Engineer: The target is a DUF47 family protein from Candidatus Scalindua sp.: MNKNEFFKEFHDATEAIEETYEFMLAYAAQGRTDEDESSSPNIRELLLNAEKALLKLTENVGLNDEEIRKIFGIDFENFMKILSNDANKSYCAIKLVLSSQTITSQLIDNLNASIHVRALLTDMFLVDEYTNNFK

The starting binder is a nanobody: QVQLQESGGGLVQAGGSLRLSCAASRSKLSRYVVNWYRQPPGMQRELVATIDILGNTNYADSVKGRFTISRDRARNTVYLQMNSLKPEDTGVYYCNAKKISLRYGPLLNYWGQGTQVTVSS

This is the structural model for those sequences.
């Protein structure tokens, strides 16, 4: 994976996860006891998009790429290992929610309260800001 | 930064219809609360219609039943369908997109340049 591929994939993952979390915050406030799968976007679609992005962060984001280490250094590489671990926590939580027959506002409120997705986004925002200086 | 471009304004006879469009670049409008405001000649800008990220809509009393706000996600565009137009609907119509920034904390607040709507009697 070269530098430009890393930035694009990381940006795309950040956008997908951030969009989903924004929707989760609003969805939790709705008081829903059922789903409206006909809406676009809807909660299930966005959680599936986030799940795909999280899996990539768990498996493929530059952690073992020697070129990325040469560009950003060992401290960055070590932080990306932590970010991958945080991505796995969010991934597992979202998979659990997706296994539910009905994704209620209460279920999303509990997911939000677990803080995994928000904590990961904070890590991702730090990475974005750090790497912006290497343009 | 989100860039908003309004279109669809023009001159129309009273009782007629217009459809305003607000297209965005560099970000998805579905992530924002999108508002239509209007500024009648010599008056202050006023809120006309709102659509939130869940798709809930709200309207000013003066336009309820005549105007409809909607979103086309594929085109990244928010519309204002204006029916049964009256001369008092004349003004510059502005698209506005707002959300709380998760990264920075403050409200992000973007405005288009506006499109003129003139309703003749």
């Amino acid at each position: 994976m070269n530098k430009n591929e890393f930035f694009k994939e990381f940006h795309d993952a950040t956008e997908a996860i951030e969009e989903t979390y924004e929707f989760m915050l609003a969805y939790a406030a709705q008081g829903r006891t059922d789903e409206d799968e006909s809406s676009s976007p809807n909660i299930r679609e966005l959680l599936l998009n986030a799940e795909k992005a999280l899996l990539k962060l768990t498996e493929n984001v530059g952690l073992n790429d020697e070129e990325i280490r040469k560009i950003f250094g060992i401290d960055f590489e070590n932080f990306m290992k932590i970010l991958s671990n945080d991505a796995n926590k969010s991934y597992c939580a979202i998979k659990l929610v997706l296994s539910s027959q009905t994704i209620t506002s209460q279920l999303i409120d509990n997911l939000n309260a677990s803080i995994h997705v928000r904590a990961l986004l904070t890590d991702m925002f730090l990475v974005d800001e750090y790497t912006n200086n290497f343009k | 930064q989100v860039q908003l471009q309004e279109s669809g304004g023009g001159l129309v006879q009273a009782g007629g219809s217009l459809r305003l469009s607000c297209a965005a670049s560099r970000s998805k409008l579905s992530r924002y609360v999108v508002n239509w405001y209007r500024q009648p000649p010599g008056m202050q800008r006023e809120l006309v219609a709102t659509i939130d990220i869940l798709g809930n809509t709200n309207y000013a009393d003066s336009v309820k039943g005549r105007f409809t706000i909607s979103r086309d996600r594929a085109r990244n565009t928010v519309y204002l369908q204006m029916n049964s137009l009256k001369p008092e609907d004349t003004g510059v119509y502005y698209c506005n997109a707002k959300k709380i920034s998760l990264r920075y904390g403050p409200l992000l607040n973007y405005w288009g340049q506006g499109t003129q709507v003139t309703v003749s009697s």

How does it sit?

Analyst: Every structure and outcome here is a computed estimate, presumably reasonable but never measured. The nanobody lies against a mostly helical surface. Its K28 forms a salt bridge with target E19, its R31 with target E15, E18 and E22, and its K99 with target E22. In CDR2, I53 and L54 settle around target A26, while CDR3's L102 and R103 reach target F125. Framework R73 meets target S40, P41 and E45.

Engineer: With that binder as the template, what about L to R at position 54, N to T at 56 and L to K at 102?

Analyst: L54 rests against target F23, A26, Y27 and Q30, and N56 grazes Q30. L102 contacts target Y21 and F125, with a backbone hydrogen bond to R118. The candidate scores far below the template and has no reliable pose. Putting charges on largely nonpolar patches is a plausible cause.

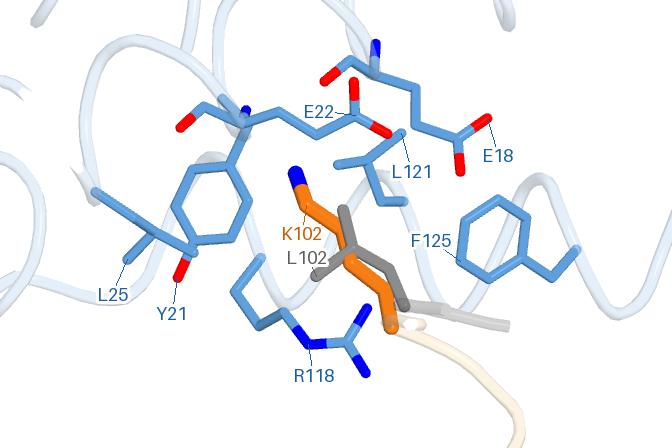
L to K at 102, overlaid on the template's pose near target Y21, R118 and F125, with the old side chain gray, the new orange and target residues blue. The close-ups each come from a single predicted structure, whose polar contacts are dashed; the text goes by what most predictions agree on, which may be fewer bonds.

Engineer: And I to V at position 53, L to R at 54 and L to Y at 102?

Analyst: I53 touches target A26, and both leucines sit as before. Predicted affinity decreases sharply, again without a dependable placement. Arginine at 54 is the shared suspect, though neither candidate isolates it.

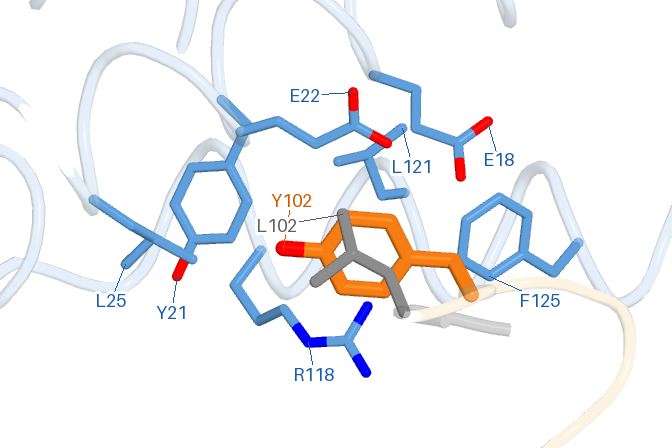
L to Y at 102, overlaid on the template's pose near target Y21 and F125.

Engineer: What about I to F at position 100 and L to I at 102?

Analyst: I100 has no stable target contact, while L102 lies on target Y21 and F125. The modelled interface improves, making this the template. I102 keeps that packing without the hydrogen bond to target R118, and F100 finds no lasting partner, so the contacts don't explain the gain.

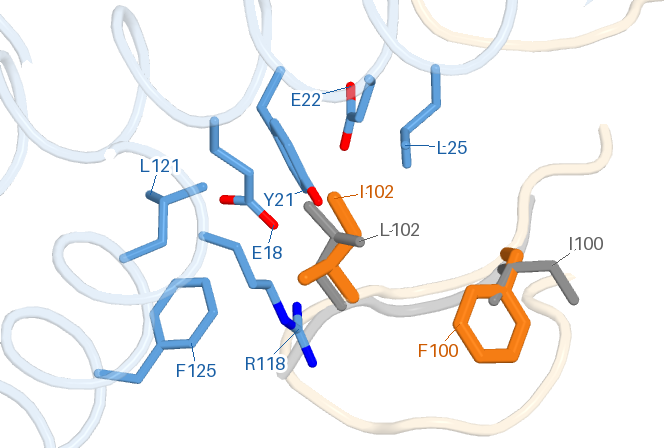
L to I at 102 and I to F at 100, with target Y21, R118 and F125.

Engineer: L to K at position 54, with K to H at 99?

Analyst: L54 covers the patch around target F23, and K99 pairs with target E22. The combination is predicted to be very harmful, leaving the pose uncertain. Lysine probably suits that patch poorly, and mostly neutral histidine would weaken the salt bridge.

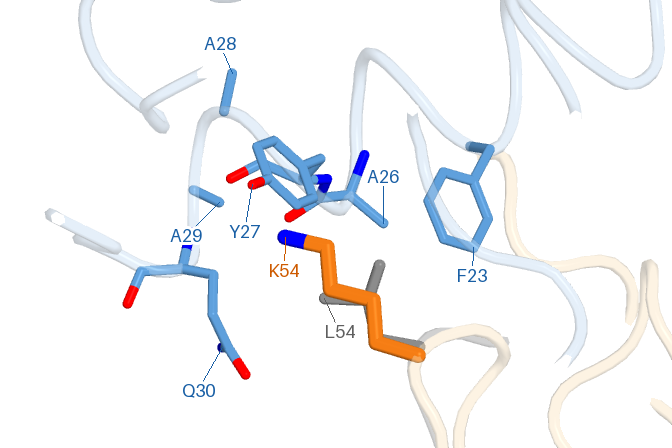
L to K at 54, overlaid on the template's pose near target F23, A26 and Y27.

Engineer: L to Q at position 54 and I to L at 102?

Analyst: L54 sits on that same patch, and I102 on target Y21 and F125. This scores below the template. Q54 keeps leucine's partners and hydrogen-bonds to the backbone of target F23, while L102 adds target R118 and L121. Burying a polar amide may cost more than those contacts repay.

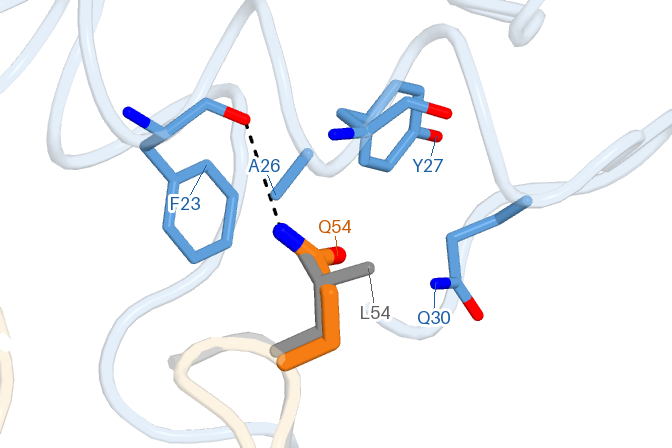
L to Q at 54, with target F23, A26, Y27 and Q30.

Engineer: How about I to T at position 53 and L to P at 54?

Analyst: Both touch target F23 and A26, with L54 also reaching Y27 and Q30. The modelled interface deteriorates badly. T53 only skims the surface, P54 loses target Y27, and binder N56 loses its hydrogen bond to target Q30. The smaller side chains probably cover less, and proline may distort the loop.

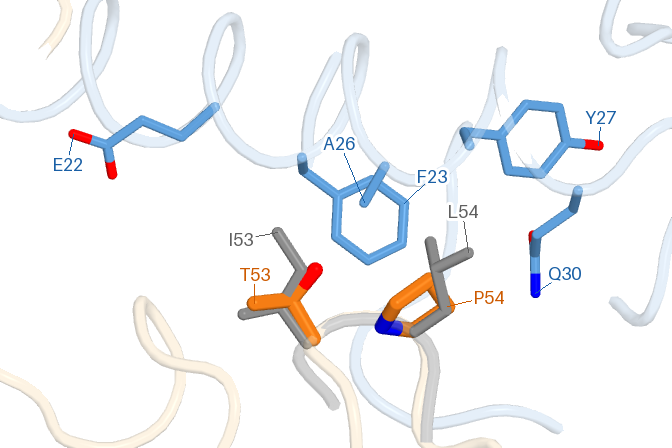
L to P at 54 and I to T at 53, with target F23, A26 and Y27.

Engineer: S to K at position 30, R to G at 31 and I to L at 102?

Analyst: S30 brushes target E19 and P41, R31 bridges target E15, E18 and E22, and I102 meets target Y21 and F125. Predicted affinity decreases greatly, and no trustworthy pose emerges. Removing arginine from the acidic cluster seems the likeliest cause.

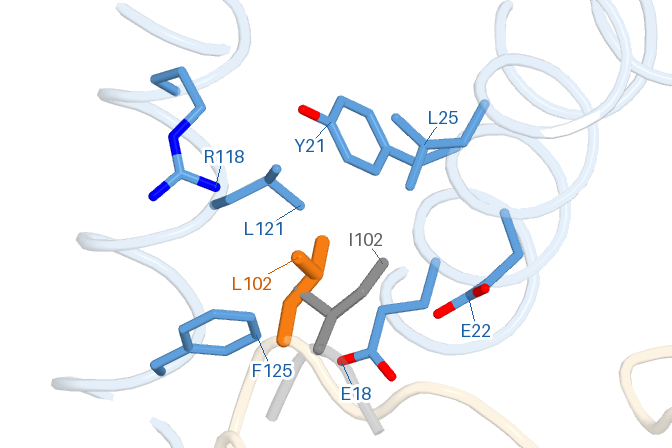
I to L at 102, with target Y21, R118, L121 and F125.

Engineer: P to E at position 106 and L to E at 107?

Analyst: Neither CDR3 residue touches the target consistently. The pair is predicted to be helpful and joins the template. The glutamates make no persistent contacts either, so the reason is unclear.

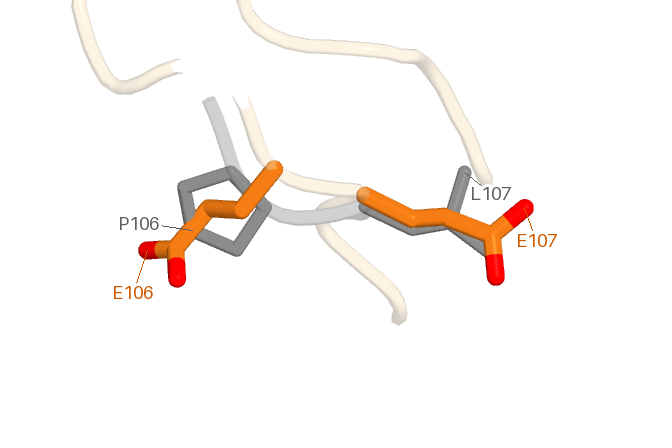
P to E at 106 and L to E at 107, with no target residue close enough to draw.

Engineer: What of S to G at position 30 and R to L at 31?

Analyst: S30 grazes target E19, which R31 leans on alongside its salt bridges. The candidate falls far below the template. G30 has no stable contact and L31 keeps only E19. Binder I53 shifts from target A26 to E22, and binder R73 loses its hydrogen bond to target S40. Binder K99 gains a bridge to target E18, apparently too little to replace arginine's.

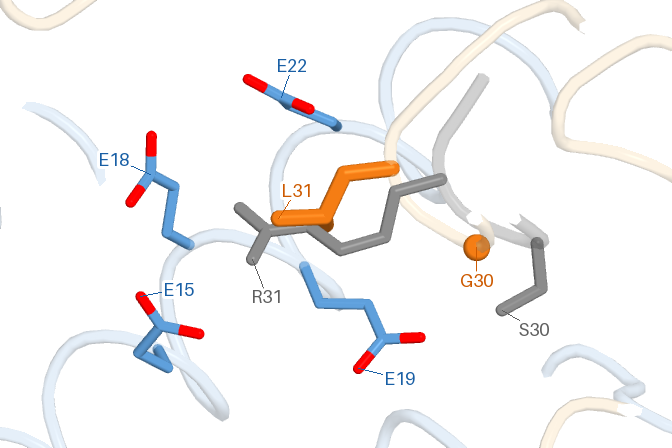
R to L at 31 and S to G at 30, with target E15, E18, E19 and E22.

Engineer: L to V at position 54 and R to W at 103?

Analyst: L54 spans target F23, A26, Y27 and Q30, while R103 lies on target F125 and pairs with D128. The modelled interface deteriorates severely. V54 misses Y27, and W103 keeps only F125, although binder I53 gains target E22. Shorter reach and lost charge could both contribute.

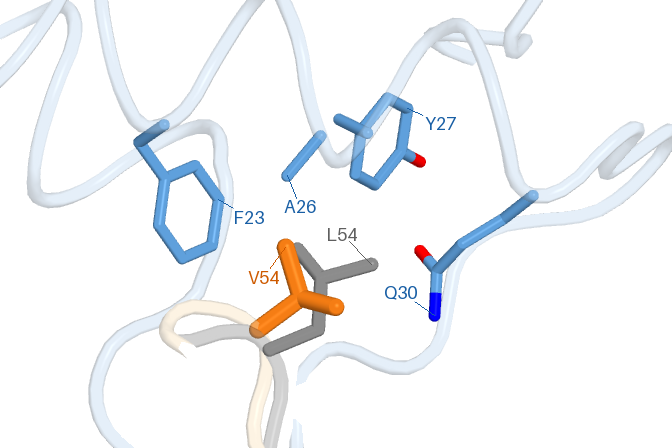
L to V at 54, with target F23, A26, Y27 and Q30.

Engineer: L to F at position 54 and I to G at 102?

Analyst: L54 occupies its usual patch, and I102 now touches target Y21 and R118. Predicted affinity decreases steeply. F54 retains leucine's partners, but G102 disengages and binder R31 loses its bridge to target E18. That points toward the missing side chain at 102, without clearing phenylalanine.

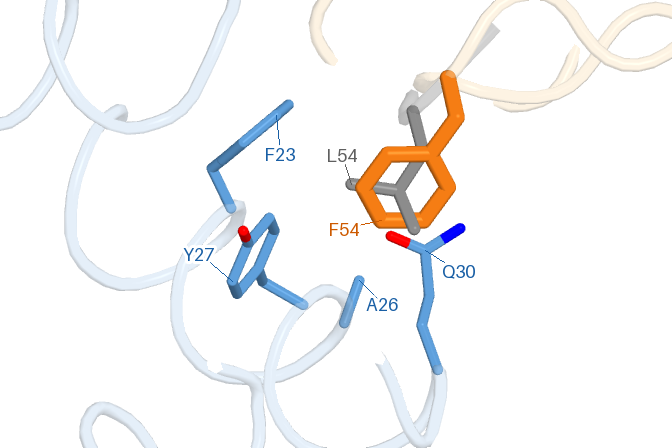
L to F at 54, with target F23, A26, Y27 and Q30.

Engineer: And K to L at position 99 with R to K at 103?

Analyst: K99 pairs with target E22, while R103 contacts target F125 and D128. Together the edits are predicted to be very harmful. K103 preserves both packing and salt bridge, whereas L99 hardly reaches E22, suggesting that the lost charge at 99 matters more.

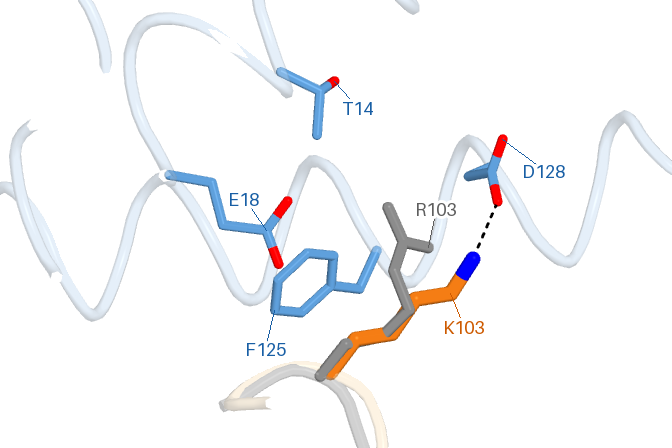
R to K at 103, with target F125 and D128.

Engineer: S to T at position 30, I to L at 53 and I to L at 102?

Analyst: S30 skims target E19, I53 touches target A26, and I102 meets target Y21 and R118. Predicted affinity increases, and this becomes the template. T30 rests on target P41, L53 spans target E22, F23 and A26, and L102 adds target L121 and F125. Binder K28 also gains packing against target E19. A closer fit probably helps, though no single edit can take credit.

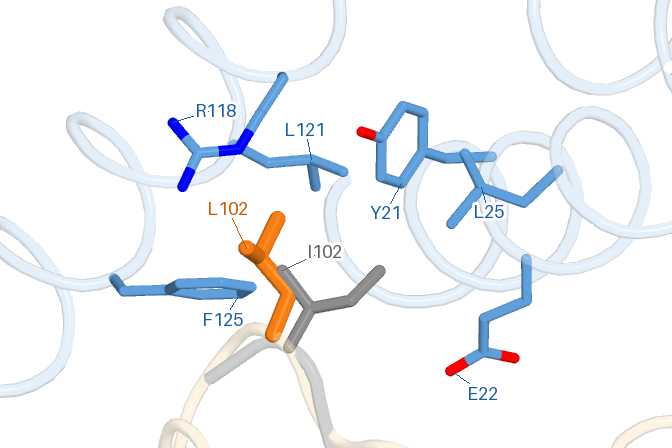
I to L at 102, with target Y21, R118, L121 and F125.

Engineer: T to M at position 30 and R to N at 31?

Analyst: T30 touches target P41, and R31 engages the acidic cluster. This scores far below the template. M30 contacts target E19 and P41, while N31 touches E19 and hydrogen-bonds to target E22. Binder R73 loses target S40. A neutral amide seemingly cannot replace arginine's salt bridges.

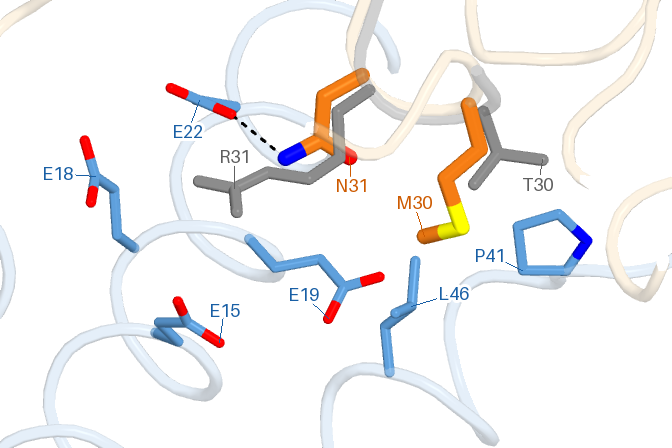
R to N at 31 and T to M at 30, with target E19, E22 and P41.

Engineer: L to Y at position 53, N to H at 56 and R to G at 103?

Analyst: L53 covers target E22, F23 and A26, N56 hydrogen-bonds to target Q30, and R103 holds target F125 and D128. The modelled interface deteriorates drastically, with no credible pose. Crowding in CDR2 or losing the bridge to D128 might be responsible.

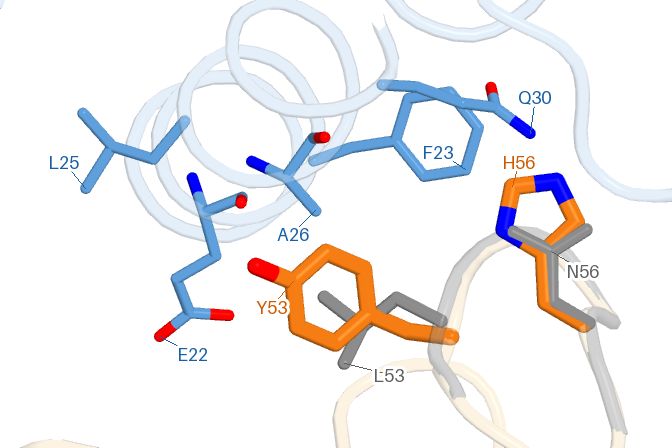
L to Y at 53 and N to H at 56, overlaid on the template's pose near target F23, A26 and Q30.

Engineer: Which design is best overall?

Analyst: The template carrying T30, L53, F100, E106 and E107, with leucine restored at 102. It scores far above the start, with a confidently predicted interface: QVQLQESGGGLVQAGGSLRLSCAASRSKLTRYVVNWYRQPPGMQRELVATIDLLGNTNYADSVKGRFTISRDRARNTVYLQMNSLKPEDTGVYYCNAKKFSLRYGEELNYWGQGTQVTVSS

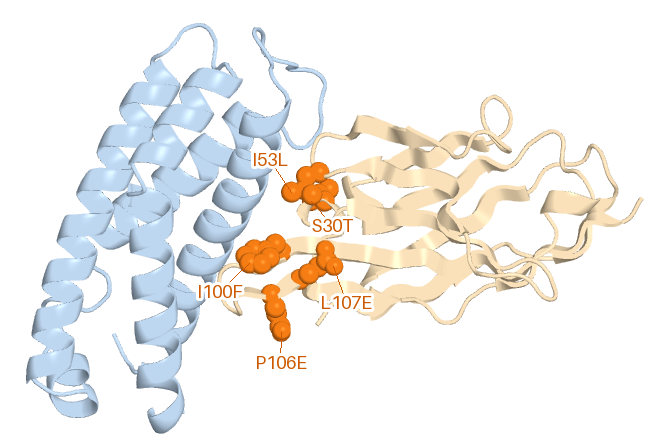
The final complex, with the target pale blue, the binder pale orange and side chains differing from the start as orange spheres.

Engineer: What does this target want from a binder?

Analyst: The predictions favor positive side chains facing its acidic residues: binder K28, R31 and K99 at the glutamates from target E15 to E22, R73 at target E45, and R103 at target D128. They favor leucines at binder 53 and 54 over target F23 and A26, and leucine or isoleucine at 102 against target Y21. At the edges, binder T30 meets target P41 and binder N56 bonds to target Q30. Glutamates at binder 106 and 107 are favored together, for no evident reason.

Since the edits come in groups, lessons about single positions are inferences. The predictions argue against removing the charge at binder 31 or 99, putting charged, polar or shorter residues at 54, and stripping the side chain from 102.